Scientist: How does a small helical binder cover a surface that is greasy in one part, charged in another, and bare backbone in a third? The target is a phage tail protein from bacteria. A helix rich in leucine wants oily partners, nearby strands carry both acids and arginines, and glycine loops offer little side chain to hold.
Target sequence: MGVIGTFGTLPFVCSSAFVLTFDGLSRELSVRWAQHDVIGAKPVMEYIGPDLASISMTIRFDSTLGLAPLLGLKKLKGMLEDGTARALIIGGEYFGRFIMESVSEERRHHTGFGVCQVAEAKISLKECGGTSLWHELQSLL
Starting binder: SEYLIKFIMNMIVVMQEIKKEPVEDPRKMALDNARMFYEIFKEKIKDEKERERLRKIYEKLRRIAKKLKPEEITDKRLKELMKELREVLNQ

The predicted pose of the binder on its target:
């Protein structure tokens, strides 16, 4: 069973069993520290704040769900090349704005007549910081 | 009503994405996304009253999406739209 998501305006399917855990999606959170050298002593660490999240996942374009497989792959490559941050929504949950760092096509599935029915790709995303309209709109509620 | 708010917010996010990145058929894109989110949240909502509110929000979002013009999507218009949809949440 799959979960439907979007990246920008591009819909896709991913595994619902692993969307927020470990097999179909991984999310890495980290924080930043600055090291300050001290003459004759160990360095002092200063906590700066949270760092940008990273997401890695395998997504799928399935023609039986109205998702054009080859068009989906073409759009992913275009998104990688233009470097634009886009909204990520998976299963109705907003994850934030991300840039695509990499994409690799993993597999395609065809009918017995060679028509592409499903395409799969592994994508890596990095959170793009800054104030978003989403936060402004949420504050109005 | 957590899901009703998420539905509305997701659709506003989609409209912002359509504004930022030209698409060949923005009305179809908005309609397809509205249907997708509606089906997702319909499966999550069990209360009959909340399901009816979800359907009313979906019908309003469909009417907006059918008339969508990307050049008219501004941050101000999206804030106005959020306020209009908030009235449906309070019904």
């Amino acid at each position: 069973m799959g979960v439907i998501g979007t990246f920008g305006t591009l819909p896709f399917v991913c595994s619902s069993a692993f969307v927020l855990t470990f097999d179909g999606l991984s999310r890495e959170l980290s924080v930043r520290w600055a090291q300050h050298d001290v003459i004759g002593a160990k360095p002092v660490m200063e906590y700066i704040g949270p760092d940008l999240a990273s997401i890695s996942m395998t997504i799928r374009f399935d023609s039986t769900l109205g998702l054009a497989p080859l068009l989906g792959l073409k759009k992913l490559k275009g998104m990688l090349e233009d470097g634009t941050a886009r909204a990520l929504i998976i299963g109705g949950e907003y994850f934030g704005r991300f840039i695509m760092e990499s994409v690799s096509e993993e597999r395609r599935h065809h009918t017995g007549f060679g028509v592409c029915q499903v395409a799969e790709a592994k994508i890596s995303l990095k959170e793009c910081g800054g104030t978003s309209l989403w936060h402004e709109l949420q504050s109005l509620l | 009503s957590e899901y009703l708010i998420k539905f509305i917010m997701n659709m506003i996010v989609v409209m912002q994405e359509i504004k930022k990145e030209p698409v060949e058929d923005p009305r179809k894109m908005a309609l397809d996304n509205a249907r997708m989110f509606y089906e997702i949240f319909k499966e999550k909502i069990k209360d009959e009253k909340e399901r009816e509110r979800l359907r009313k929000i979906y019908e309003k979002l469909r009417r907006i999406a059918k008339k969508l013009k990307p050049e008219e999507i501004t941050d101000k218009r999206l804030k106005e739209l959020m306020k209009e949809l908030r009235e449906v949440l309070n019904q």

Colleague: The greasy part is the target's L133, L137, L140 and L141, with W134 alongside. The charged part has E93, R86 and R97, and the bare loop is G91 and G92. The starting binder lays helices 1, 2 and 4 across all this. The structures are modelled, and so is every verdict on binding: each one rests on how a structure prediction model scored the interface, not on a measurement.

Scientist: Start with the mutant E17→T + F37→M, one mutation on helix 1 and one on helix 2. What happens?

Colleague: It is expected to hurt badly, so the working design stays as it was. Before the change, the binder's E17 lies against the target's G8, R86 and A87 and forms a salt bridge with R97, while F37 covers I89. Afterwards the model no longer settles on a placement, so there are no new contacts to read. Threonine has no charge to offer R97, which may be part of the trouble, but the two mutations can't be separated.

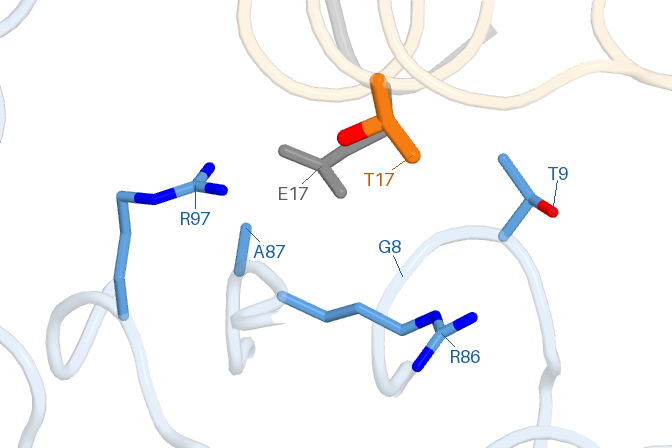
Close-up of E17→T, with the old side chain gray, the new one orange, and the target's G8, T9, R86, A87 and R97 blue. The close-ups each come from a single predicted structure, whose polar contacts are dashed; the text counts only contacts that most of the models share.

Scientist: Same starting point, now I12→K + F37→M + I40→S. I12 is on helix 1, the other two on helix 2.

Colleague: This mutant is expected to reduce affinity by a large margin, and it is not kept. The binder's I12 sits on the target's L137, and K12 finds no lasting partner. M37 still covers I89. S40 gives up I40's packing against G91 for a hydrogen bond to that residue's backbone. The whole pose shifts, and the binder's M9 leaves W134 and Q138. A charged lysine is a poor match for a leucine, which may contribute, though three mutations arrive together.

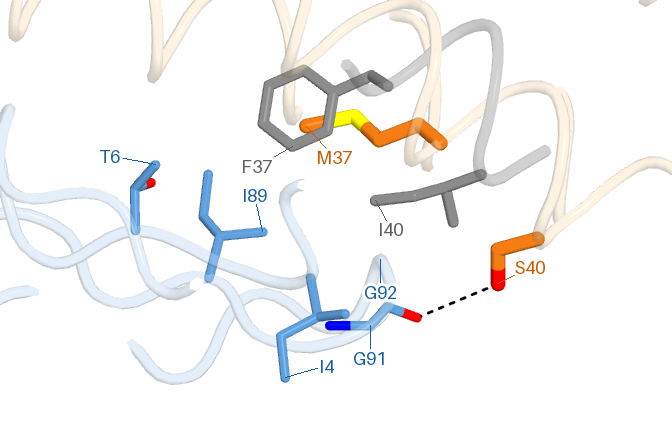
Close-up of F37→M and I40→S, with the target's I4, T6, I89, G91 and G92.

Scientist: And E21→Y + M29→Y + F41→L? E21 is in the loop after helix 1, and the others are on helix 2.

Colleague: A large loss again is expected, so the working design is still the starting one. Locally the tyrosines look busy. Y21 rests on the target's T84 and R86 and hydrogen-bonds to the backbone of A85. Y29 covers T6 and T9 and reaches the backbone of G8. But E21's salt bridge with the target's R86 is gone, L41 loses F41's contact with G92, and the binder's K6 lets go of E93. Perhaps the lost charge pairs cost more than the new contacts return. The mutant can't say which mutation is to blame.

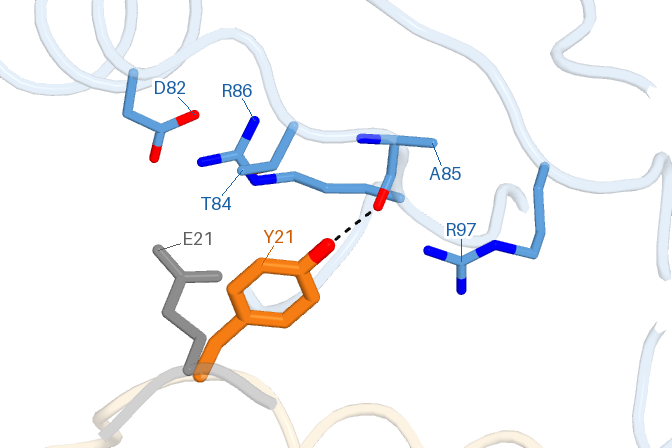
Close-up of E21→Y, with the target's D82, T84, A85, R86 and R97.

Scientist: Next, K20→R + R86→K, on helices 1 and 4 of the binder.

Colleague: Neither help nor harm is expected, and the mutant is not carried forward. R20 stays near the target's R97, positive facing positive, just as K20 did. K86 still lies on L141 but loses the hydrogen bond that the binder's R86 made to the backbone of L140. Both mutations preserve positive charge, which fits a flat result.

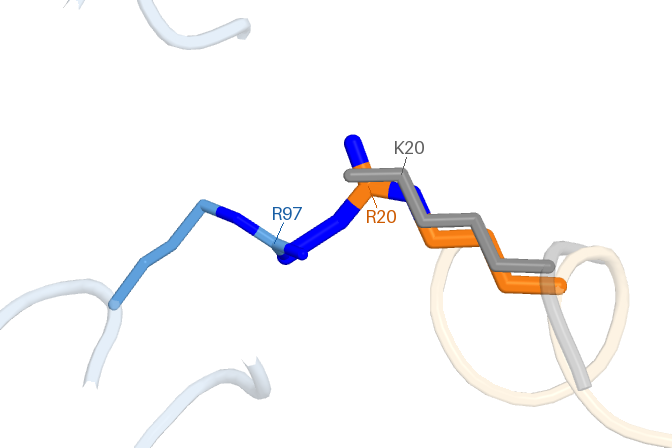
Close-up of K20→R, with the target's R97.

Scientist: Take F37→H by itself, on helix 2.

Colleague: This one is expected to help, and it becomes the working design. Oddly, the local contact thins out: F37 covered the target's I89, while H37 only grazes I89 and G92. The gains are elsewhere. The binder's E21 now hydrogen-bonds to the target's T9 and forms a salt bridge with K75, and V23 reaches T9. A polar ring may suit this partly exposed spot better than a greasy one, but the contacts don't prove it.

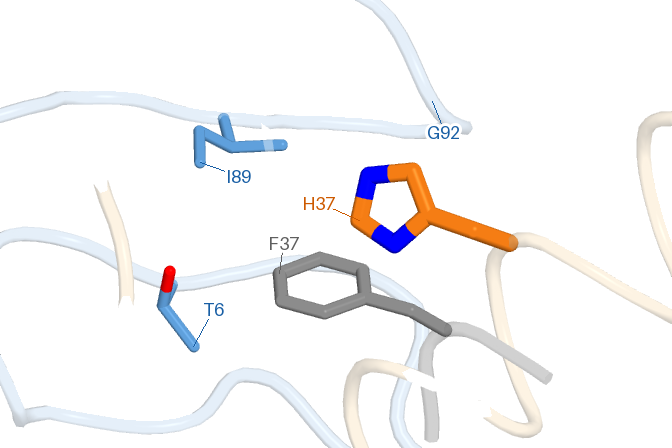
Close-up of F37→H, with the target's T6, I89 and G92.

Scientist: From that design, M9→T + I18→L + K79→M. The first two are on helix 1, the third on helix 4.

Colleague: No real change in affinity is expected, so H37 alone remains the carried mutation. The binder's M9 covers W134, L137, Q138 and L141. The threonine that replaces it touches W134, H135 and Q138, with a hydrogen bond to Q138. L18 stays at the margin of the target's T9, as I18 did. M79 gives up K79's salt bridge with E136 but lies on W134 and L137. Polar contact replaces greasy contact at one position and the reverse happens at another, so the two may roughly cancel.

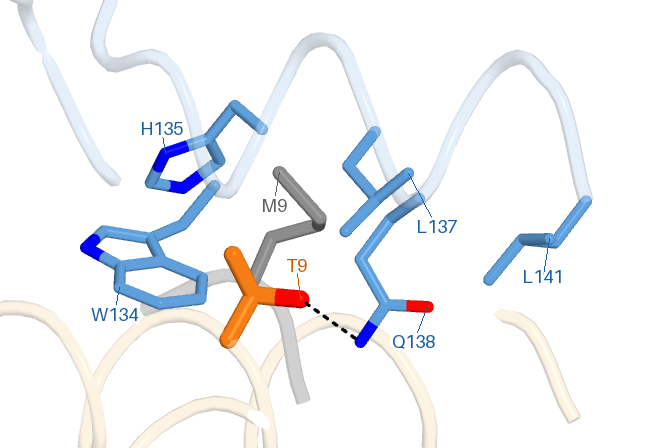
Close-up of M9→T, with the target's W134, H135, L137, Q138 and L141.

Scientist: Then N33→L + M82→F, on helices 2 and 4.

Colleague: The pair is expected to enhance affinity, and both mutations join the working design. N33 had only a loose brush with the target's T6, whereas L33 sits firmly against V3 and T6. F82 keeps the same three partners as M82: L137, L140 and L141. The clearest new contact is therefore at 33, where a greasy side chain suits a valine better than an amide does. Still, the mutations were made together, so the credit stays shared.

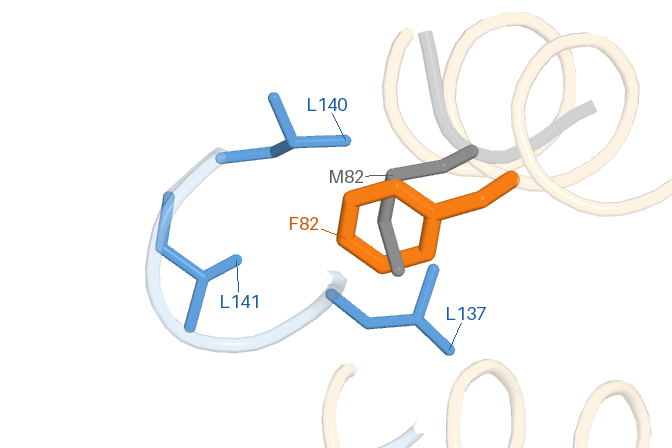
Close-up of M82→F, with the target's L137, L140 and L141.

Scientist: Now K79→L alone, on helix 4.

Colleague: It is expected to leave affinity about where it was, and K79 stays. The lysine lies along the target's L133 and E136 and pairs its charge with E136. L79 loses that salt bridge and has only light contact with L133, E136, L137 and L140. Elsewhere, the binder's H37 moves onto I89 and I40 onto I4, while E21 drops its bond to T9. The site is part acid and part leucine, which may be why either kind of side chain is tolerated.

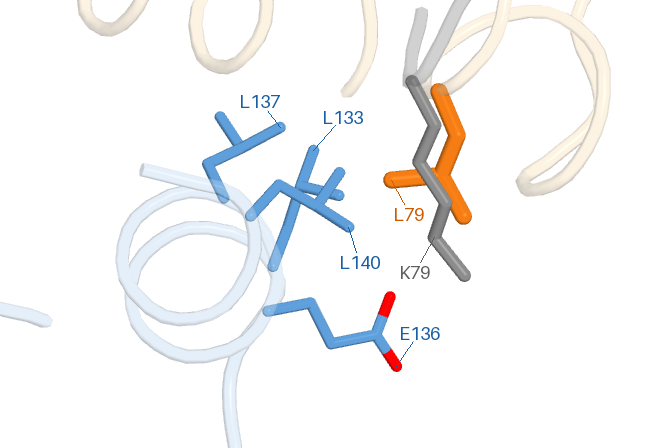
Close-up of K79→L, with the target's L133, E136, L137 and L140.

Scientist: What about K79→R + F82→V, both on helix 4?

Colleague: Again the prediction is flat, and the working design doesn't move. R79 keeps the salt bridge with the target's E136 and trades L133 for L137. V82 still meets L137, L140 and L141, despite being smaller than F82. Around them, the binder's M9 gains L141, while Q16 and L78 both come away from L133. Charge is kept at one position and greasiness at the other, consistent with little net effect.

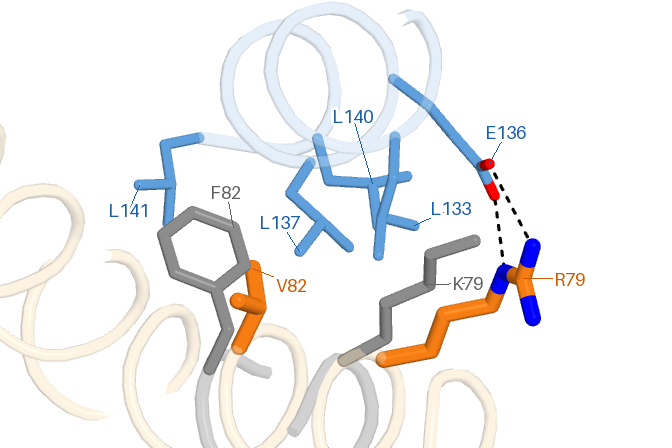
Close-up of K79→R and F82→V, with the target's L133, E136, L137, L140 and L141.

Scientist: Back to the loop, with E21→Q on its own.

Colleague: Affinity is expected to hold steady, and E21 is retained. In the working design this acid hydrogen-bonds to the target's T9 and forms salt bridges with K75 and R86. Q21, being neutral, keeps only the bond to T9. Meanwhile the binder's I18 and L33 move onto T9, and M36 onto P11. Those greasy contacts may make up for the lost charge pairs.

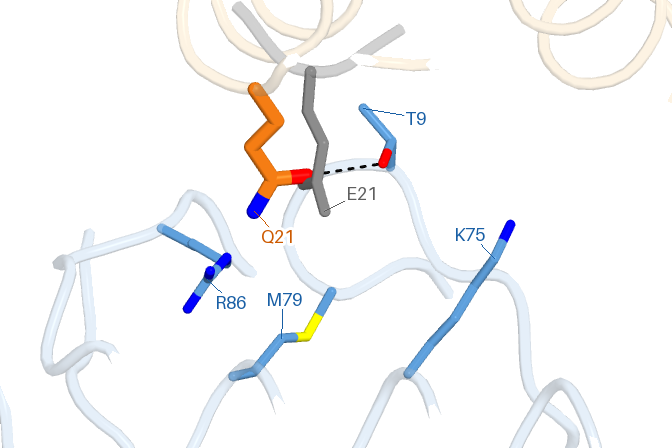
Close-up of E21→Q, with the target's T9, K75, M79 and R86.

Scientist: Consider E17→M + L78→A + F82→L, one on helix 1 and two on helix 4.

Colleague: A severe loss is expected, and none of the three is kept. M17 still meets the target's G8 and R86 but leaves A87, and it brings no negative charge to this arginine-rich corner. A78 is too short to hold L133, which L78 covered. L82 has only a faint contact with L137, where F82 spanned L137, L140 and L141. Thinner greasy packing on the target's helix is a reasonable suspect, but the blame can't be divided.

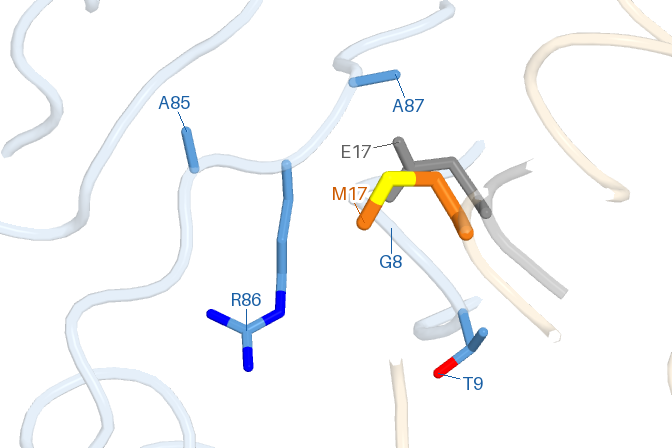
Close-up of E17→M, with the target's G8, T9, A85, R86 and A87.

Scientist: And E21→D, a single mutation in the loop?

Colleague: No meaningful shift is expected, so E21 remains. D21 keeps the salt bridge with the target's K75 but loses both the one with R86 and the hydrogen bond to T9. The shorter acid probably reaches fewer partners. As with Q21, the binder's I18 and L33 settle on T9, and the prediction seems indifferent to the exchange.

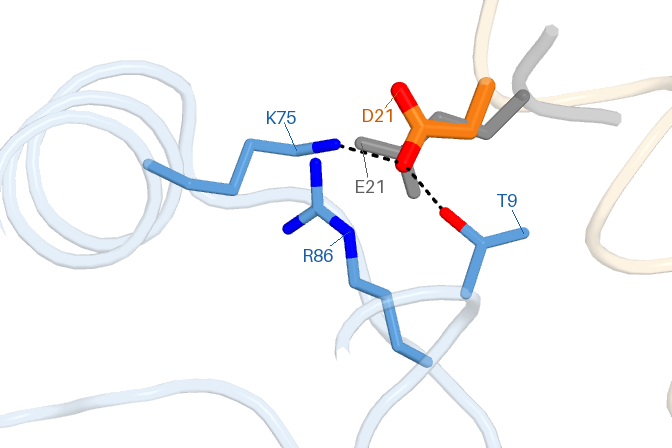
Close-up of E21→D, with the target's T9, K75 and R86.

Scientist: K83→Y, on helix 4?

Colleague: It is expected to be neutral, and K83 is kept. Lysine and tyrosine both lie against the target's L140, so the local picture hardly changes. Farther away, the binder's M36 gains P11 and L65, while E21 loses T9 and K75. An aromatic ring could suit a leucine, but no benefit shows here.

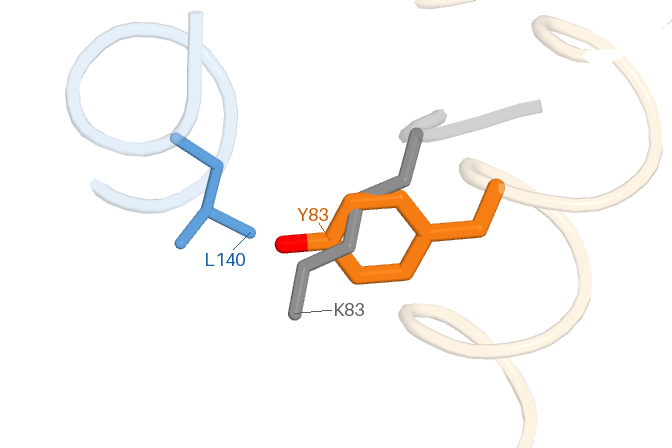
Close-up of K83→Y, with the target's L140.

Scientist: Now E17→W + F82→M, on helices 1 and 4.

Colleague: This mutant is expected to hurt, though less drastically than the worst ones, and the working design holds. W17 spreads over the target's G8, T84, A85 and R86, a wider footprint than E17 had, but without the negative charge. M82 keeps L137 and gives up L140 and L141. The binder's V13 also leaves Y94. Extra area at 17 evidently doesn't rescue the pair, and which mutation costs more is unknown.

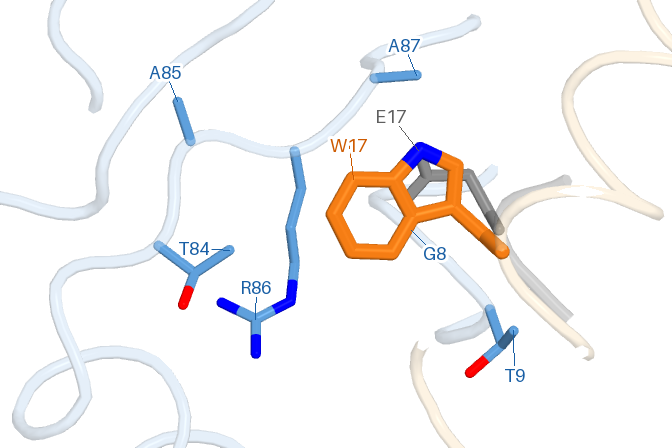
Close-up of E17→W, with the target's G8, T9, T84, A85, R86 and A87.

Scientist: Try Q16→R + M29→T, on helices 1 and 2.

Colleague: Roughly equal affinity is expected, and neither mutation is adopted. R16 still covers the target's L133 but puts a positive charge near R97. T29 loses M29's packing against T9 and P11, leaving a faint touch on T9. In return, the binder's E17 forms a salt bridge with R97, and I18 and L33 close on T9. Those gains may offset the like charges.

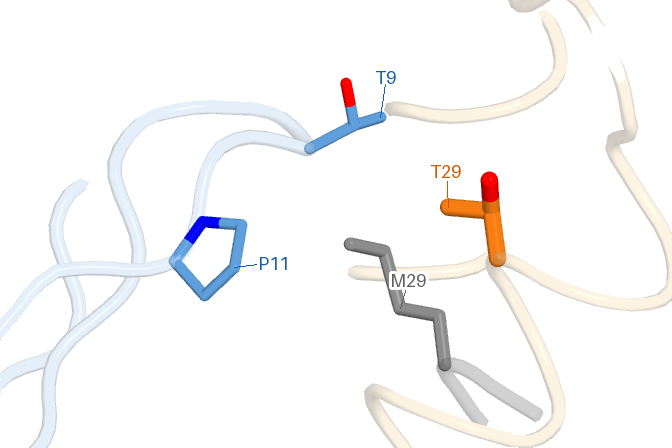
Close-up of M29→T, with the target's T9 and P11.

Scientist: And V14→I + K20→R + M29→T, two on helix 1 and one on helix 2?

Colleague: The trio is expected to help, and it becomes the working design. I14 now lies firmly on the target's I89, which V14 only skimmed. R20 remains near R97, like charge to like charge, and T29 keeps its slight contact with T9. E17 again pairs with R97, but it did so in the previous mutant too, so that doesn't set this one apart. The larger greasy side chain at 14 is the likeliest contributor, though no mutant tests it alone.

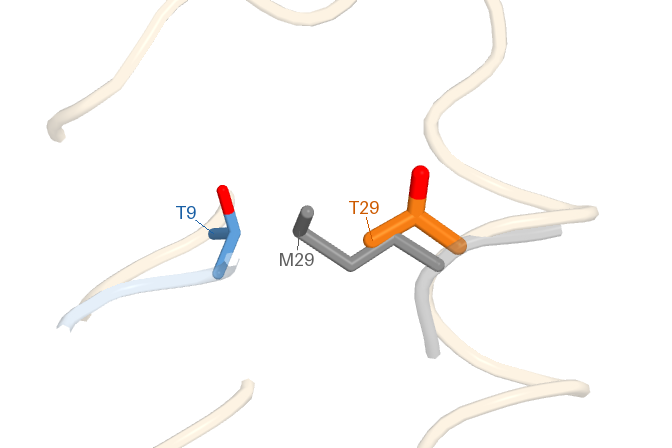
Close-up of M29→T, with the old binder laid onto the new pose and the target's T9 shown.

Scientist: So where does the working design end up?

Colleague: That last trio completes the best design. It carries V14→I, K20→R, M29→T, N33→L, F37→H and M82→F, and its predicted affinity is far better than the starting binder's.
Final binder: SEYLIKFIMNMIVIMQEIKREPVEDPRKTALDLARMHYEIFKEKIKDEKERERLRKIYEKLRRIAKKLKPEEITDKRLKELFKELREVLNQ

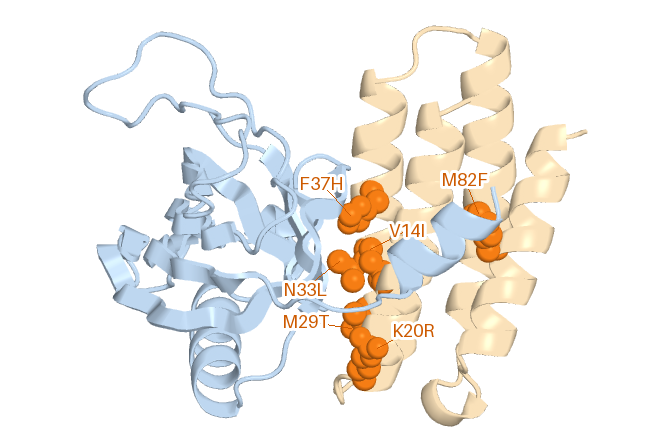
The whole final complex, target pale blue and binder pale orange, with the side chains that differ from the start as orange spheres.

Scientist: What does this target want from a binder, then?

Colleague: The predictions favor greasy side chains against the target's L133, L137, L140 and L141. The binder's I5, I12, L78 and F82 do that work. Lysine at 12 and alanine at 78 appear only in mutants expected to do much worse, each with other mutations. At 82, phenylalanine arrives with a gain and valine is tolerated, while leucine and methionine sit in losing combinations.

Scientist: And the charged side?

Colleague: Keep an acid at 17, near the target's R86 and R97. Threonine, methionine and tryptophan there all belong to mutants expected to hurt, though never alone. K6 opposite E93 makes sense too, but it was never mutated. Position 21 is forgiving: glutamine and aspartate are each neutral alone, and only tyrosine, in a triple mutant, goes with a loss. Position 79 accepts lysine, arginine, leucine or methionine.

Scientist: Which leaves the middle.

Colleague: Histidine at 37 has the cleanest support, since it is expected to help by itself. Leucine at 33 and isoleucine at 14 look favorable, but both came with company. Threonine at 29 is acceptable. N10 hydrogen-bonds to the backbone of the target's G92, a sensible way to hold a glycine, though untested. What to avoid, on these predictions, is charge facing the leucines, shrunken side chains on the greasy helix, and giving up the acid at 17 for more surface.